# Designing a minibinder against RusA

The target is the crossover junction endodeoxyribonuclease RusA from Alphaproteobacteria. Its site combines an alanine-rich helix with neighbouring strands and loops.

Target sequence: MIQLPWPSSELSGHQSGRWRHKAPIVAKHRAWAKAAAMAAGASEFRGAGDIRVIVTFYPPNRRGDRVNFPNRMKPYFDGIADALKVNDSRFLPSYHFAEPVAGGKVVVVIG

Starting binder, 66 residues: QSFPPNENEALNRVAEKILDGRREEKRTGKISEAYEFIKRNFNPGEFKVLEEYAADYEAERRAAAQ

Co-folded model of the target and the binder:
Amino acid sequence: MIQLPWPSSELSGHQSGRWRHKAPIVAKHRAWAKAAAMAAGASEFRGAGDIRVIVTFYPPNRRGDRVNFPNRMKPYFDGIADALKVNDSRFLPSYHFAEPVAGGKVVVVIG
Amino acid sequence: QSFPPNENEALNRVAEKILDGRREEKRTGKISEAYEFIKRNFNPGEFKVLEEYAADYEAERRAAAQ
């Protein structure tokens, strides 16, 4: 189980003209997810085929469209992939939406 | 608060190892195995991100202890 901070809204797709401003944010989320995965006991993943990745969103409030939350996950998937030493193209994600919690969070379960 | 542990428990655990490692190095001149492992597995940019997280974590912990 990998618990991560609620991802920045700046990771949403159509702020495309601001790539230079996004690069530090992307790198930050990627590093967080790599560290969290390794601390949760993630190790080099052997084998081939799809890797099931269960993502549960706990948003910070009731605002925002749930269908847009997955758009923020790419840096987190990249960081988890770094920890597992795999390409994130192997990830088969499923998305679940829970009740809000103060500050928000994302929980990721591998397998 | 816990996650088995609490929210961001994995990142908070990393932060504690960084903070403990810095304190141990200052006190004894020795680098802990856990701190050295973190430094080896994260490039300088990644490590800087984790150090910033650890600083924020420490500040929050100190404020809560008042």

The target helix presents A31, W32, K34, A35, A36, M38 and A39, while Q3 to P5 and V101 to K105 lie alongside. Each candidate mutates the working design, the best binder so far. Every structure, gain, loss and tie described here is a computational estimate, not a measurement.

## F3L

Is the predicted effect of F3L on affinity positive, negative, or null?

Prediction: Essentially null. Neither phenylalanine nor leucine at this binder loop position keeps a steady hold on the target, which may explain the tie. The mutation is not kept.

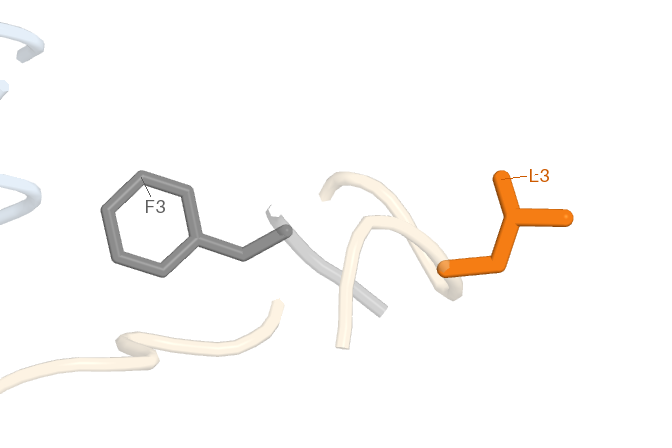
F3L, with the old binder overlaid on the new pose, the old side chain gray and the new orange; target residues, otherwise blue, are too distant to appear. Each close-up shows one of several predicted models, with close polar atoms joined by dashes; the text counts only contacts that most of the models share.

## F3L, N8I, V14L and N41L

Would ordering F3L, N8I, V14L and N41L together be expected to give me a better binder?

Prediction: No, a far worse one. The working design rests N8 on target P5, while its N41 touches target M38 and makes a backbone hydrogen bond to K34. Binder V14 grazes target A35 and A39. The candidate cannot be placed reliably, so contacts cannot identify a culprit.

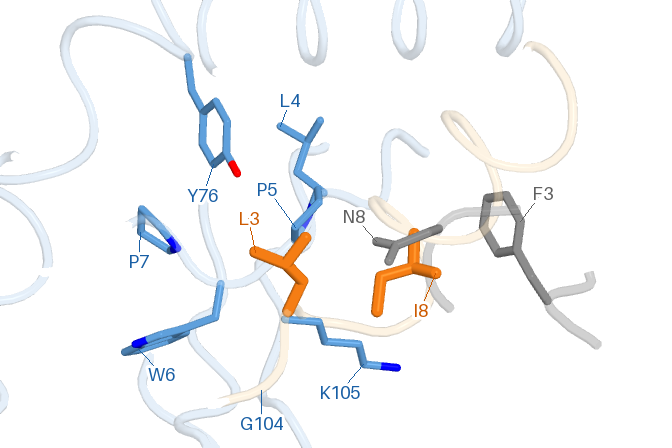
N8I and F3L, overlaid on the earlier pose, near target L4, P5, G104 and K105.

## F3V, E7W, N8Y and F42W

Can F3V, E7W, N8Y and F42W be regarded as beneficial for modelled engagement of the target?

Prediction: No, they are strongly detrimental. Binder W7 gains target V101 and K105, and Y8 spreads over target Q3, L4, P5 and K105, hydrogen bonding to the G104 backbone. Binder W42 keeps phenylalanine's partners, V3 has none, and L11 loses target A36. The mostly richer contacts do not explain the drop.

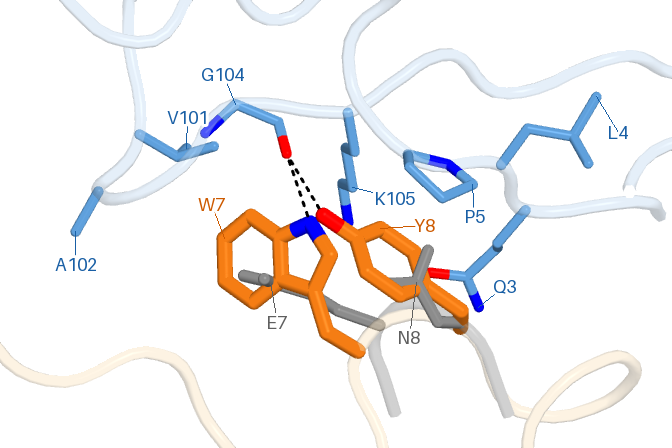
N8Y and E7W beside target Q3, L4, P5, V101, G104 and K105.

## F3M, E7R and F42I

Would F3M, E7R and F42I help or hurt the computed interaction?

Prediction: Hurt. Binder R7 adds a hydrogen bond to the target A102 backbone, and M3 remains unengaged. Unlike F42, binder I42 misses target A35, keeping K34 and M38. Thinner coverage of the helix may contribute, but no mutation is isolated.

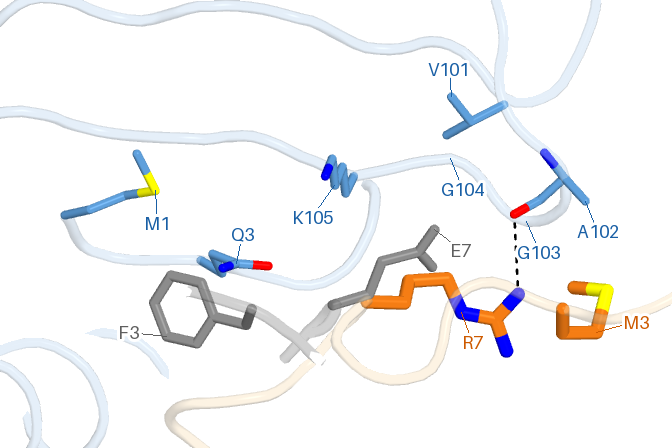
E7R and F3M with target Q3 and V101 to K105.

## E7L

Does E7L weaken or strengthen the modelled association?

Prediction: Strengthens it. In the binder loop, E7 only skims target Q3, A102 and K105. The pose shifts, and L7 settles on target P5, W32 and A36, a nonpolar patch that plausibly suits leucine better than a charged side chain. Binder P4 now meets target Q3, L4 and P5, while binder N8, A10 and L11 give up contacts. This becomes the working design.

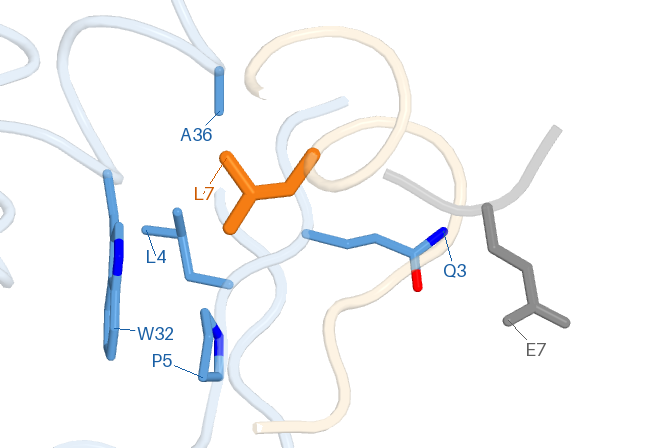
E7L, with the old binder overlaid on the new pose, near target P5, W32 and A36.

## F3V, L11M and L50V

Relative to the working design, would F3V, L11M and L50V be expected to raise or lower binding?

Prediction: Lower it sharply, most likely. Binder F3 now lies against target P5 and W32, whereas the shorter valine scarcely reaches P5. Binder M11 retains target W32, and V50, like L50, only brushes target A31. Lost packing at position 3 is a plausible cause, though unproven.

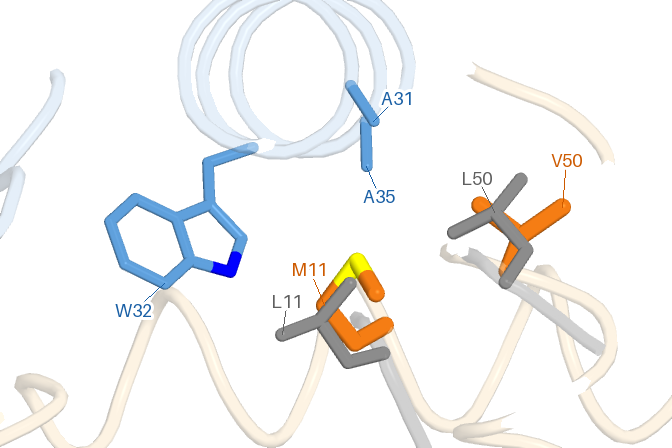
L11M and L50V with target A31, W32 and A35.

## P4S

Is the computed effect of P4S on affinity positive, negative, or null?

Prediction: Strongly negative. The binder's proline fits against target Q3, L4 and P5, but serine merely grazes Q3. This pose appears to depend on the ring's packing, and perhaps on its stiffening of the loop.

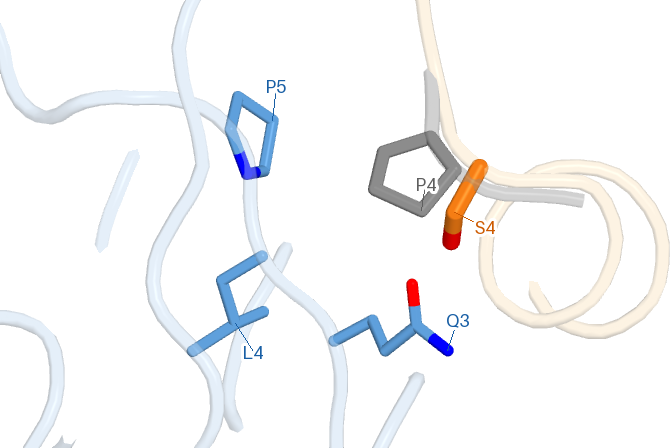
P4S beside target Q3, L4 and P5.

## P4R, F42Q and N43W

Would ordering P4R, F42Q and N43W give me a better predicted binder?

Prediction: No, a much worse one. Polar side chains replace binder P4 and F42, the latter covering target A31, K34, A35 and M38. Tryptophan adds bulk where binder N43 hardly meets the target. Losing nonpolar packing could be responsible, but no dependable pose emerges to show it.

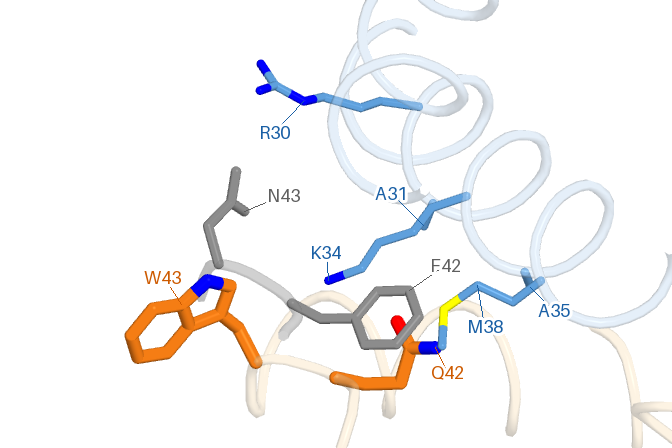
F42Q and N43W with target R30, A31, K34, A35 and M38.

## E9P

Can E9P be regarded as beneficial for predicted engagement?

Prediction: No, it is detrimental. E9, in the binder's first helix, has no lasting target contact, and proline only brushes target Q3. The pose shifts: binder N8, A10 and L11 regain contacts, but F3 loses target W32 and P4 loses target Q3 and L4. That seems a poor exchange in this sequence.

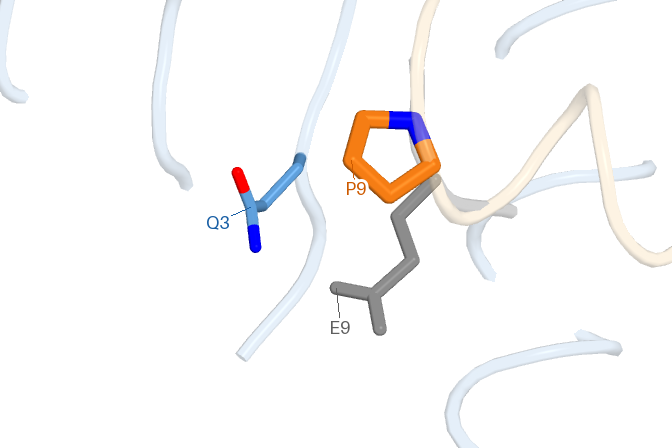
E9P near target Q3, with the old binder overlaid on the new pose.

## P4N, P5F, N8F and E9P

Would P4N, P5F, N8F and E9P help or hurt the modelled interaction?

Prediction: Help. The pose shifts, and binder F8 covers target Q3, L4, P5 and K105, where N8 had no steady partner. Binder P9 meets target Q3, N4 grazes target A102, and F5 stays unengaged. Binder L7 moves to target K105, while A10 and L11 recover target A36 and P5, respectively.

F8 seems to take over the role of binder P4, which could explain why losing that proline and adding P9 are now tolerated. Credit belongs to the group, and all four mutations enter the working design.

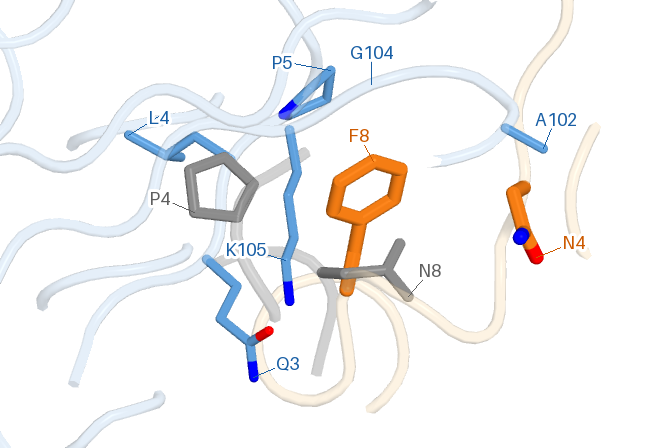
N8F and P4N, with the old binder overlaid on the new pose, near target Q3, L4, P5, A102 and K105.

## F3L, F37A and K39L

Does the F3L, F37A and K39L candidate weaken or strengthen the predicted association?

Prediction: Strengthens it. Binder L3 keeps phenylalanine's contacts with target P5 and W32. In the binder's second helix, F37A gives up target M38, and position 39 stays unengaged. Binder E46 gains packing against target K34. These changes do not clearly explain the improvement, but all three mutations are carried forward.

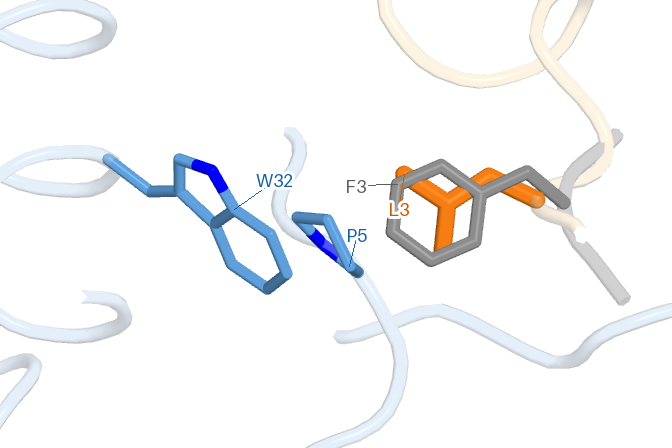
F3L beside target P5 and W32.

## R13V

Relative to the working design, would R13V be expected to raise or lower binding?

Prediction: Neither; it would likely leave binding about the same. Valine removes a hydrogen bond from the binder's first helix to the target A39 backbone, suggesting that this bond contributes little. R13 stays.

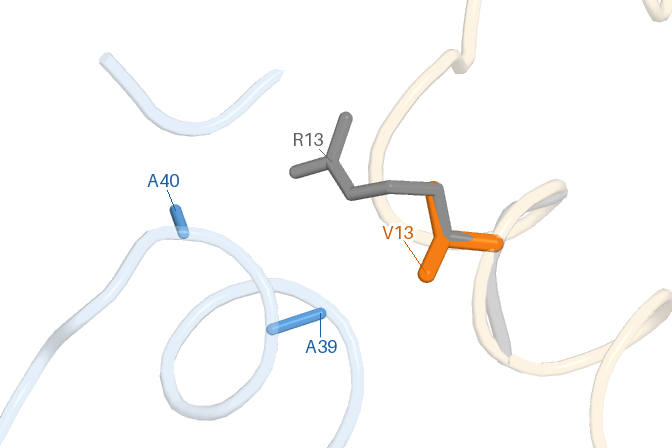
R13V near target A39 and A40.

## V49I

Is the modelled effect of V49I on affinity positive, negative, or null?

Prediction: Roughly null. V49, in the binder's third helix, rests on target K28 and A31, and isoleucine also reaches A27. There appears to be room for the extra carbon but little reward, so V49 stays.

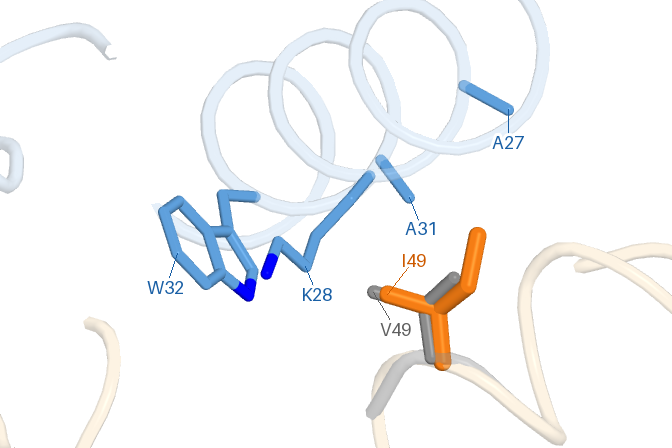
V49I with target A27, K28, A31 and W32.

## N4D, A10T and Y53S

Should I expect a better binder from ordering N4D, A10T and Y53S?

Prediction: No, a far worse one. Binder N4 now hydrogen bonds to the target A102 backbone, and aspartate, which lacks the amide donor, loses that bond. A10T trades target A36 for A39 and A40. In the binder's third helix, Y53S replaces aromatic packing on target W32 with a hydrogen bond. Binder L3 and F8 also shed contacts, and any of these changes could matter.

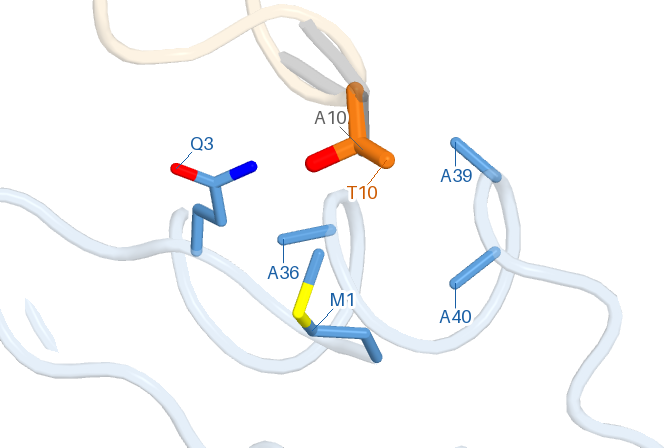
A10T near target A36, A39 and A40.

## N4L, F8N and L11F

Can N4L, F8N and L11F be regarded as beneficial for computed engagement?

Prediction: No, they are highly detrimental. The binder loses its N4 amide and broad F8 ring, and gains bulk where L11 fits against target P5, W32 and A36. With the candidate's placement uncertain, lost contacts and crowding remain guesses.

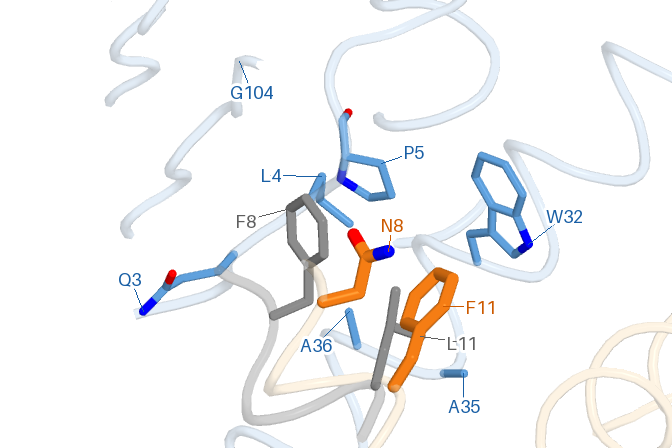
L11F and F8N with target Q3, L4, P5, W32 and A36.

## L7R

Would L7R help or hurt the predicted interaction?

Prediction: Hurt. Arginine keeps the binder loop's contact with target K105, adds V101 and hydrogen bonds to the A102 backbone. The cost of placing a positive charge beside that lysine may outweigh the additions. L7 stays.

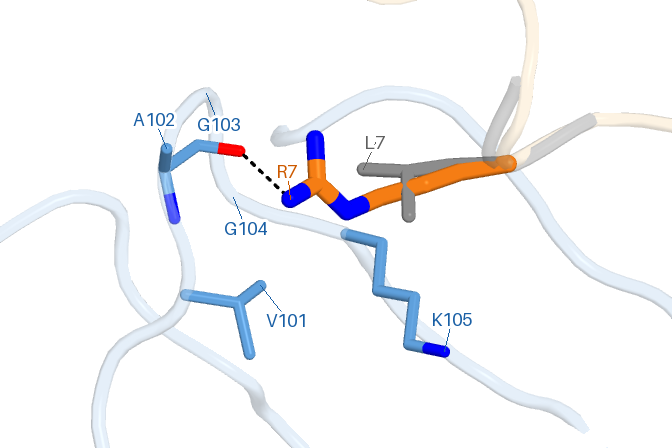
L7R beside target V101, A102 and K105.

## What does this target want from a binder?

The overall best design carries F3L, P4N, P5F, E7L, N8F, E9P, F37A and K39L. It is predicted to be far better than the start, with a confidently modelled interface.

Final sequence: QSLNFNLFPALNRVAEKILDGRREEKRTGKISEAYEAILRNFNPGEFKVLEEYAADYEAERRAAAQ

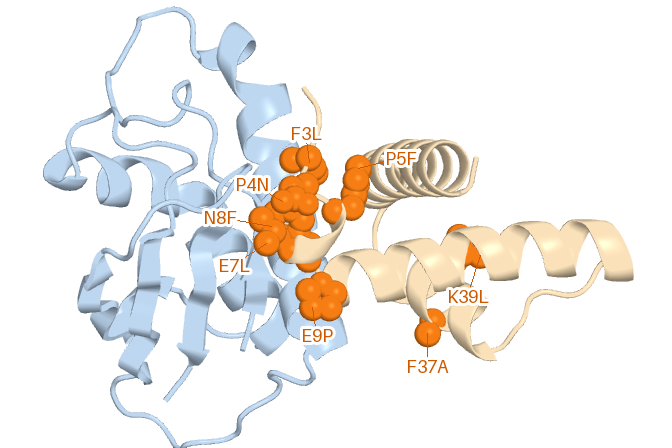
The final complex, with the target pale blue, the binder pale orange and side chains that differ from the start as orange spheres.

The predictions favor nonpolar coverage of target P5, W32 and A36, supplied by binder L3, A10, L11 and the aromatic Y53. They favor leucine over glutamate or arginine at binder position 7. Target Q3 to P5 appears to want a ring against it: binder P4 in one pose, F8 in the final one. Along the target helix, binder F42 covers K34, A35 and M38, and binder E46 forms a salt bridge with target K34, though its value is untested. Binder position 13 tolerates valine, and 49 tolerates isoleucine.

The predictions discourage stripping these nonpolar contacts without replacement. Candidates that put valine at binder position 3 or replace L11, F42 or Y53 all fare worse, although each carries other mutations too. Extra contacts or hydrogen bonds do not ensure a predicted gain, and mutations in the binder's first loop are best judged together, since they can move the whole pose.